An arginine on a helix, next to a strand of hydrophobic residues, marked the binding site on the target, the F subunit of a vacuolar H+-transporting two-sector ATPase from Pseudomonadota. The binder was a nanobody, numbered here sequentially along its chain. All structures were computer models, and every binding outcome was predicted from them, not measured.

Target sequence: MQAVAFIGDELSATGFRLAGAAVFIVPPSEAGEALETARAESELVLIAAAHARTVSADLLDEALRSVRPLTVVVEDVLSRQPPPDLELEMRRALGVEIA

Starting nanobody: QVQLVESGGGPVEAGGSLRLSCAASGRTARIRFMAWFRQAPGKEREFLSVLDWKKDTTSIADSVKGRFTMSRDPAKITVYLQMNGLKPEDTAVYYCAATTIFFSPKGVTPSWFDDWGQGTQVTVSS

Computed backbone of the complex, before any changes:
């Protein structure tokens, strides 16, 4: 039984891996199977939002209501926001007025 | 840290067989996958096979399917690569690797593996 598992993509997983979590790097289409496996092996399961969106409603509801293991949906690192330089460069390239 | 030691390499004639082994020691309790890779001179490291230590399931690269088989000794933290029908193009250094990461067996990449053996040379003569 592992203390913490994280399910997500490669970039999101890097920080959790360094912090000692058992890491599941899978495409979102395989998130349901990963969630079932992680719930059987861990006391706390963290799942990236993009991956949680592909899990069947029944499985996700069961996971979120369970006290043991506890399951929490976390924000994806990749979807948080673009780097500030990239956003400014895109606006400049497209000719959009910068407020 | 996990220490990995490969053995069983050496010269072999085309059509022959070899069995490689890889023994893991150190902090092995969290190993999820063990894998075999090879690297021929001037080429990038090529994935051959991976074993899920908890589920005892294996996946084999298409390039060697039917010729190579991966297995483990459940009493030890040891995996094997049985290589049959060897060809001169199988000449390479064969590496054992281990990781704590779970991943889909499609697209297995060396960057997912933190612990590597020093490699064992397999040389297939014609």
């Amino acid at each position: 039984m592992q203390a913490v598992a994280f399910i997500g993509d490669e970039l999101s997983a890097t920080g959790f891996r360094l912090a000692g979590a058992a890491v599941f790097i899978v495409p979102p289409s395989e998130a349901g199977e990963a969630l079932e496996t992680a719930r059987a092996e861990s006391e706390l399961v963290l799942i990236a939002a993009a991956h949680a969106r592909t899990v069947s409603a029944d499985l996700l509801d069961e996971a979120l209501r369970s006290v043991r293991p506890l399951t929490v949906v976390v924000e994806d690192v990749l979807s948080r926001q673009p780097p500030p330089d990239l956003e400014l460069e895109m606006r400049r390239a497209l000719g959009v007025e910068i407020a | 840290q996990v220490q990995l030691v490969e053995s069983g390499g050496g010269p072999v004639e085309a059509g022959g067989s070899l069995r490689l082994s890889c023994a893991a020691s150190g902090r092995t309790a969290r190993i999820r996958f063990m894998a075999w890779f090879r690297q021929a001179p001037g080429k990038e490291r090529e994935f051959l096979s991976v074993l899920d230590w908890k589920k005892d399931t294996t996946s084999i690269a298409d390039s060697v399917k039917g010729r190579f088989t991966m297995s483990r000794d459940p009493a030890k933290i040891t995996v094997y690569l049985q290589m049959n029908g060897l060809k001169p193009e199988d000449t390479a250094v064969y590496y054992c690797a281990a990781t704590t990461i779970f991943f889909s067996p499609k697209g297995v990449t060396p960057s997912w593996f933190d612990d590597w053996g020093q490699g064992t040379q397999v040389t297939v003569s014609s």

At the start, the binder's CDR3 loop lay along the target strand running from Val23 to Val26. Binder Asp114 formed a salt bridge with target Arg17, while binder Arg32 (CDR1) and Lys54 (CDR2) paired with target Glu41. Each variant was made from the best design so far.

## Variant 1: I101K

Binder Ile101, in CDR3, rested against target Arg17, Val23 and Ile25. Introducing I101K sharply decreased the predicted affinity. The variant could not be placed reliably on the target. Lysine probably suffered from bringing a positive charge onto a hydrophobic patch beside an arginine.

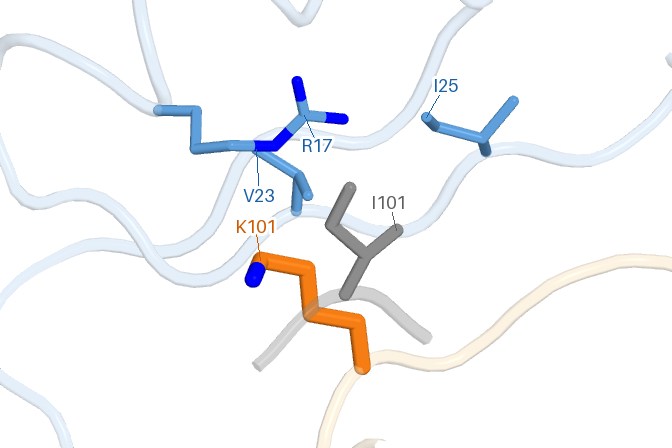
I101K near target Arg17, Val23 and Ile25, with the old side chain in gray, the new one in orange and target residues in blue. Throughout, dashed lines are the polar contacts of just the one model drawn; a bond that most other predictions lack is treated as absent in the text.

## Variant 2: F103I

Binder Phe103 only grazed target Ile25. In silico, the F103I variant's affinity declined relative to the starting design. Its binding position was uncertain, and so light an original contact did not explain the loss.

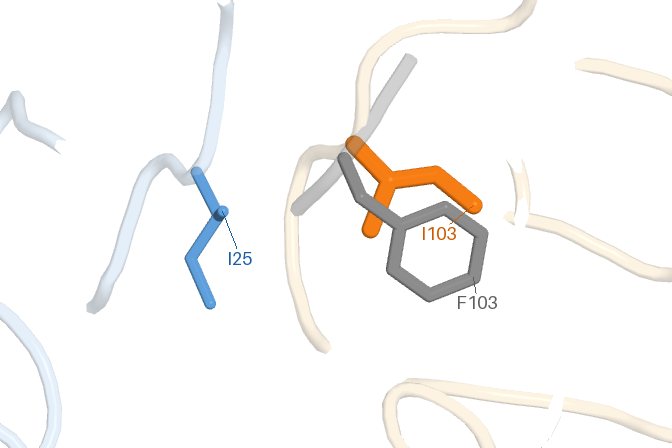
F103I near target Ile25.

## Variant 3: T99I

Binder Thr99 lay at the fringe of target Arg17. With T99I, the complex was predicted to form far less readily. No dependable arrangement emerged. Threonine's hydroxyl or smaller size may have helped to shape the base of CDR3.

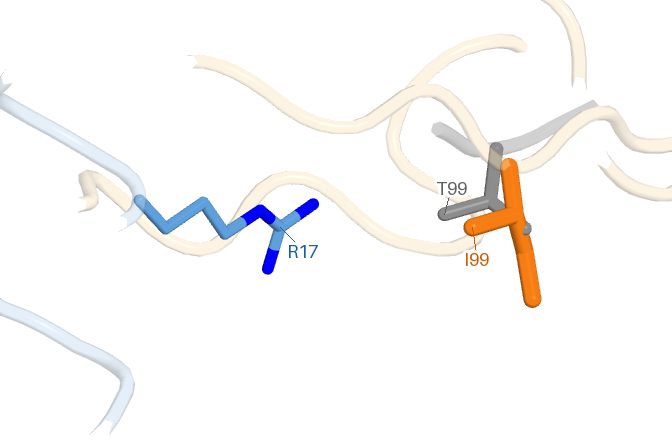
T99I, laid onto the earlier design's pose, near target Arg17.

## Variant 4: T100P

Binder Thr100 had no lasting contact with the target. The T100P variant's modelled engagement faded, and its placement was unreliable. Proline restricts the backbone and lacks an amide hydrogen, which may have distorted the loop just ahead of the target strand.

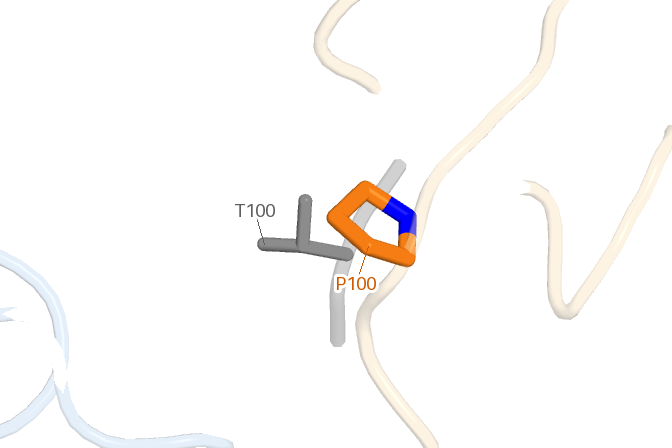
T100P, with no target residue close enough to be drawn.

## Variant 5: F102Y

Binder Phe102 made backbone-to-backbone hydrogen bonds with target Val23 and Ile25 and leaned on Phe24 and Val26. Introducing F102Y increased the predicted affinity, and this became the best design so far. Tyrosine kept the same contacts. Its hydroxyl found no clear partner, so the source of the gain was not evident.

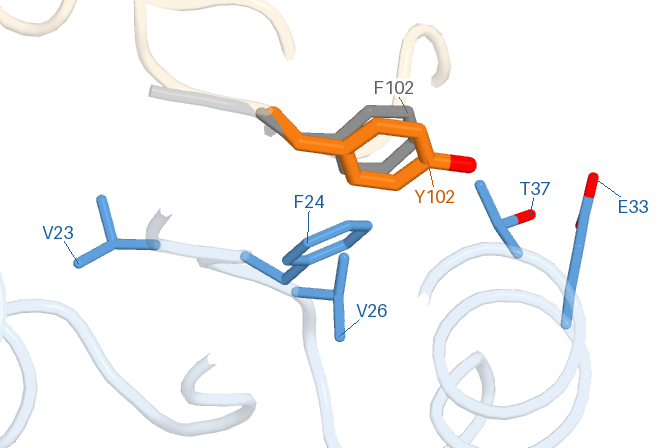
F102Y among target Val23, Phe24, Val26, Glu33 and Thr37.

## Variant 6: T100D

Binder Thr100 still had no regular partner on the target. In silico, the T100D variant's affinity improved over the best design so far, and the swap was carried forward with F102Y. Asp100 formed a salt bridge with target Arg17. That charge pairing apparently outweighed the loss of binder Lys54's salt bridge to target Glu41 and binder Trp112's hydrogen bond to target Glu10.

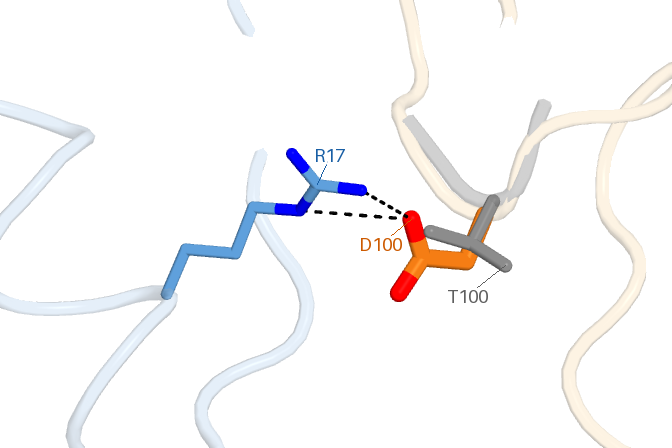
T100D near target Arg17.

## Variant 7: I101F

Binder Ile101 sat against target Arg17, Val23 and Ile25. With I101F, the complex was predicted to form less readily. Phenylalanine reached the same residues, but binder Trp112 came away from target Glu10. The ring was probably too bulky to settle as isoleucine had.

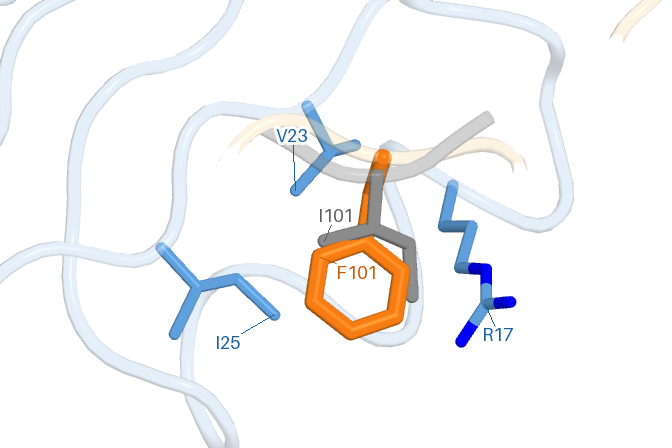
I101F near target Arg17, Val23 and Ile25.

## Variant 8: D100S

Binder Asp100 held a salt bridge with target Arg17. The D100S variant's engagement was predicted to weaken. Serine made no consistent target contact, and the return of binder Lys54's salt bridge with target Glu41 did not compensate. This suggested that the negative charge was what made aspartate useful.

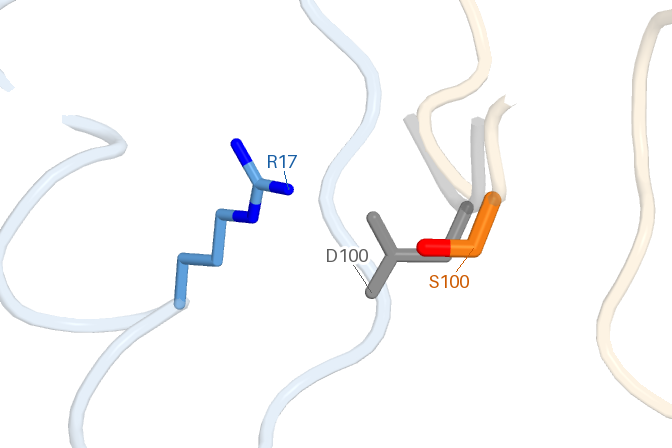
D100S near target Arg17.

## Variant 9: I101L

Binder Ile101 covered the patch formed by target Arg17, Val23 and Ile25. Introducing I101L decreased the predicted affinity. Leucine, an isomer of isoleucine, touched the same residues, so the contacts gave no explanation. Isoleucine branches closer to the backbone, which may have fitted better and favored an extended conformation along the target strand.

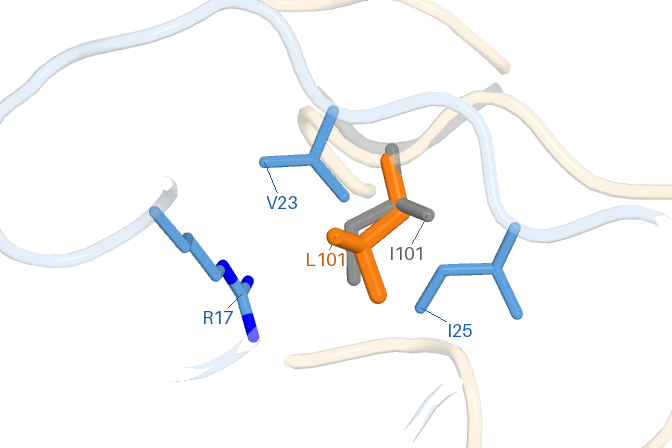
I101L near target Arg17, Val23 and Ile25.

## Variant 10: Y102H

Binder Tyr102 paired its backbone with target Val23 and Ile25, and its ring lay against Phe24 and Val26. In silico, the Y102H variant's affinity fell far below that of the best design so far. Histidine retained the backbone hydrogen bonds and the Phe24 contact but lost Val26. Its smaller, more polar ring probably covered this hydrophobic surface poorly.

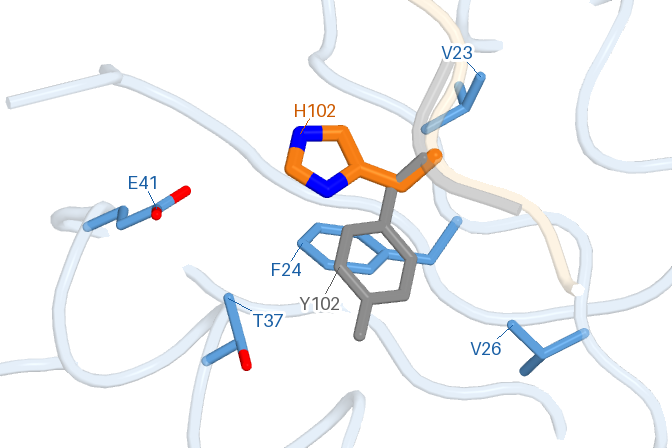
Y102H among target Val23, Phe24, Val26, Thr37 and Glu41.

## Variant 11: F103I

With Asp100 and Tyr102 in place, binder Phe103 brushed target Ile25 and Val26. With F103I on this background, the complex was predicted to form less readily. Isoleucine brushed the same residues, hinting that phenylalanine mattered for something else, perhaps support of the loop.

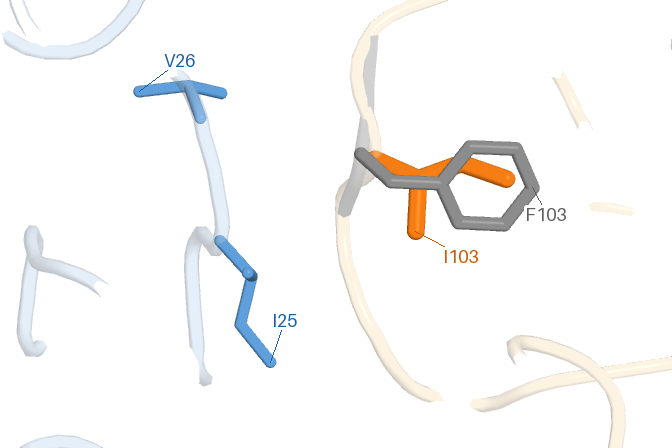
F103I near target Ile25 and Val26.

## Variant 12: I101Q

Binder Ile101 nestled against target Arg17, Val23 and Ile25. The I101Q variant's modelled engagement faded markedly. Glutamine reached Arg17 and Val23 but not Ile25, and binder Trp112 lost touch with target Glu10. Even without a charge, a long polar side chain seemed poorly suited to this patch.

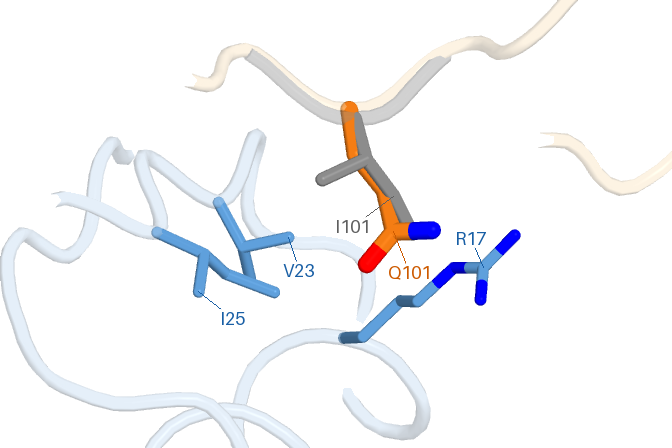
I101Q near target Arg17, Val23 and Ile25.

## Variant 13: I101S

This swap put a small side chain where binder Ile101 met target Arg17, Val23 and Ile25. Introducing I101S decreased the predicted affinity. Serine only skimmed those residues. Binder Phe103 settled against target Ile25, while binder Trp112 lost both Ile25 and Glu10. Serine probably left the patch underfilled, though it cost less than glutamine, perhaps because it pushed no polar group as far in.

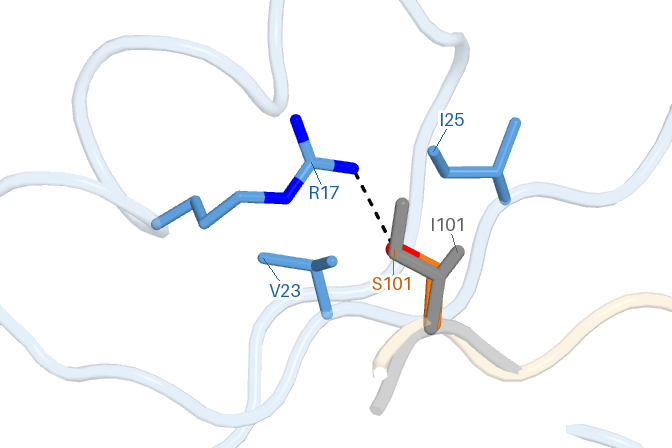
I101S near target Arg17, Val23 and Ile25.

## Variant 14: Y102E

Binder Tyr102 lay over target Phe24 and Val26, with its backbone bonded to Val23 and Ile25. In silico, the Y102E variant's affinity declined steeply, and no convincing binding position was found. Glutamate likely failed because it replaced a broad ring with a charge on a hydrophobic surface.

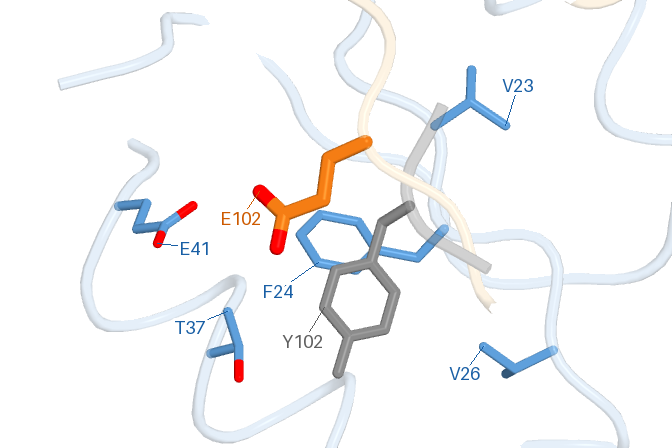
Y102E among target Val23, Phe24, Val26, Thr37 and Glu41.

## Variant 15: Y102F

This swap removed the hydroxyl from binder Tyr102, whose ring met target Phe24 and Val26. With Y102F, the complex was predicted to form about as readily, and tyrosine stayed. Phenylalanine preserved the ring contacts and the backbone bonds to target Val23 and Ile25. Tyrosine's earlier advantage did not show with Asp100 present, so the ring seemed to matter more than the hydroxyl.

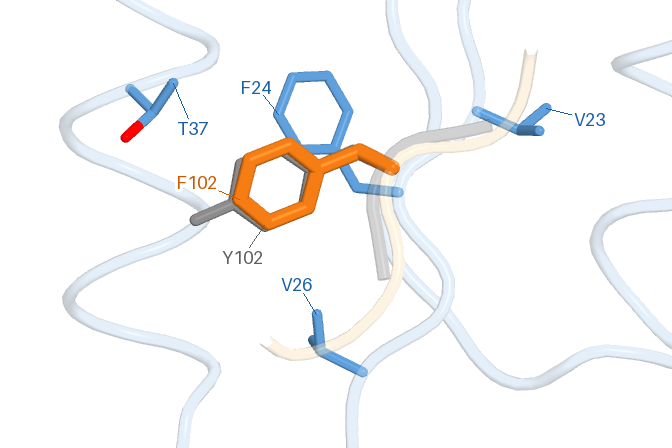
Y102F among target Val23, Phe24, Val26 and Thr37.

## Variant 16: F103G

Binder Phe103 made only glancing contact with target Ile25 and Val26. The F103G variant's engagement was predicted to fade. Glycine remained at the edge of those residues, but binder Trp112 drew away from target Glu10. As with isoleucine, losing the ring may have deprived CDR3 of internal support.

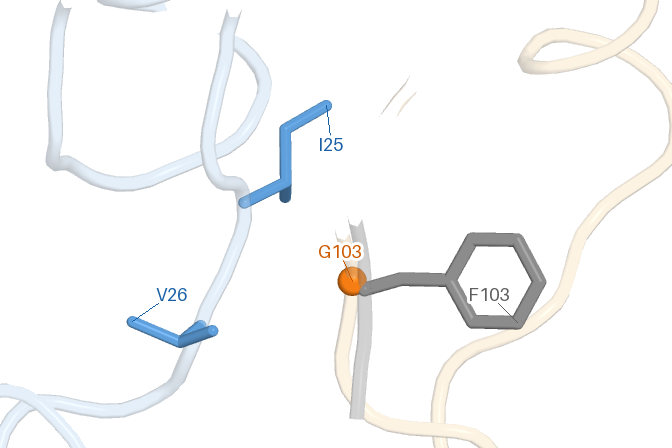
F103G near target Ile25 and Val26.

## Variant 17: Y102L

Binder Tyr102 joined the target strand at Val23 and Ile25 and covered Phe24 and Val26. Introducing Y102L greatly decreased the predicted affinity. The variant had no trustworthy placement. Hydrophobicity alone appeared insufficient where a large, flat ring had been.

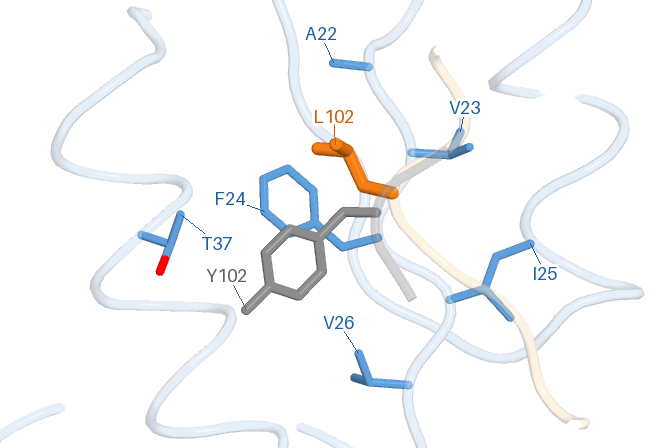
Y102L, laid onto the earlier design's pose, near target Ala22, Val23, Phe24, Ile25, Val26 and Thr37.

## Variant 18: G107D

Binder Gly107, further along CDR3, had no persistent contact with the target. In silico, the G107D variant's affinity improved greatly over the best design so far, and the swap joined T100D and F102Y. Aspartate also stayed clear of the target, and binder Trp112 lost its contact with target Glu10. The contacts did not explain the gain, although replacing a flexible glycine may have steadied the loop.

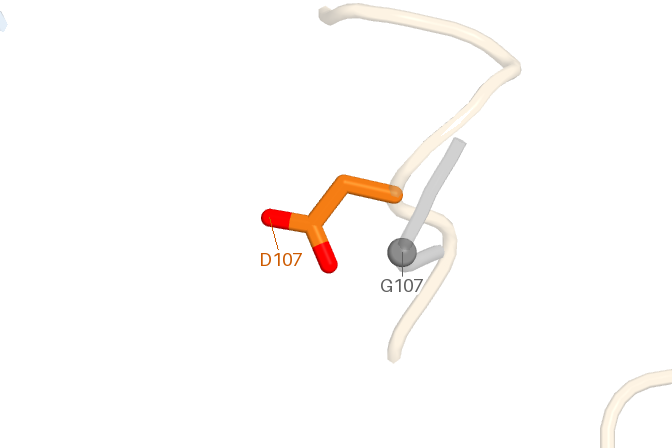
G107D, with no target residue close enough to be drawn.

## Variant 19: D100R

Binder Asp100 was paired with target Arg17. With D100R, the complex was predicted to form far less readily. The salt bridge gave way to a hydrogen bond with the backbone of target Gly20. Binder Trp112 regained contact and a hydrogen bond with target Glu10, but binder Arg30 lost its bond to the backbone of target Ala21, and binder Lys55 let go of target Thr37. Repulsion from Arg17 probably unsettled the wider interface.

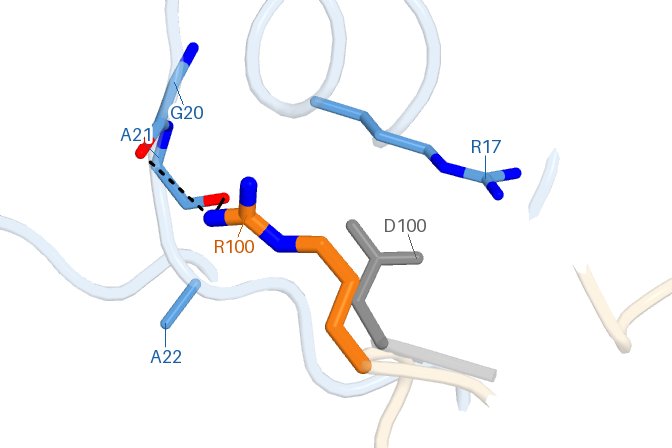
D100R near target Arg17, Gly20, Ala21 and Ala22.

## The final design

The best design overall carried T100D, F102Y and G107D. Its interface was modelled with confidence, and its predicted binding was far better than that of the starting nanobody.

Final sequence: QVQLVESGGGPVEAGGSLRLSCAASGRTARIRFMAWFRQAPGKEREFLSVLDWKKDTTSIADSVKGRFTMSRDPAKITVYLQMNGLKPEDTAVYYCAATDIYFSPKDVTPSWFDDWGQGTQVTVSS

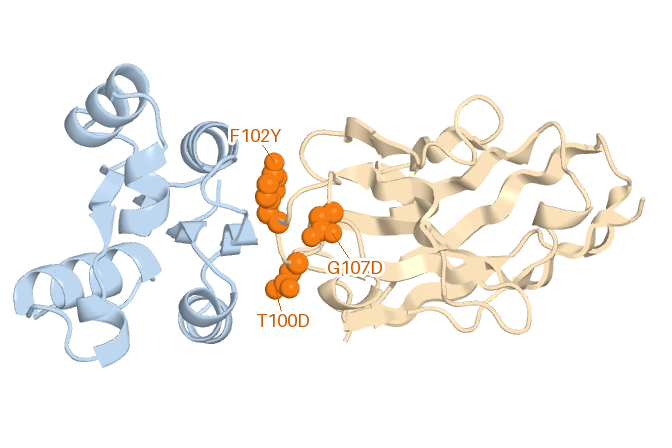
The final complex, with the target in pale blue, the binder in pale orange and the side chains that differ from the start as orange spheres.

## What the predictions favored

The predictions favored a CDR3 laid along the target strand, with the backbone of binder position 102 hydrogen-bonded to Val23 and Ile25. That position needed tyrosine or phenylalanine to cover target Phe24 and Val26. Binder position 101 preferred isoleucine against target Arg17, Val23 and Ile25 over every alternative tried. Target Arg17 also called for negative charge, supplied by binder Asp100 alongside Asp114.

Around this core, binder Arg30 bonded to the backbone of target Gly20 and Ala21, Arg32 paired with target Glu41, Lys55 and Ser104 hydrogen-bonded to target Thr37 and Glu30 respectively, and Trp112 rested on target Ile25. None of these binder residues was swapped, so their individual worth remained untested. Binder Thr99, Phe103 and Asp107 were favored despite little or no target contact, possibly for their effect on loop shape.

The swaps to avoid, by these predictions, were a positive charge at binder position 100 or 101, proline at 100, a long polar side chain at 101, histidine, glutamate or leucine at 102, isoleucine at 99, and loss of the ring at 103.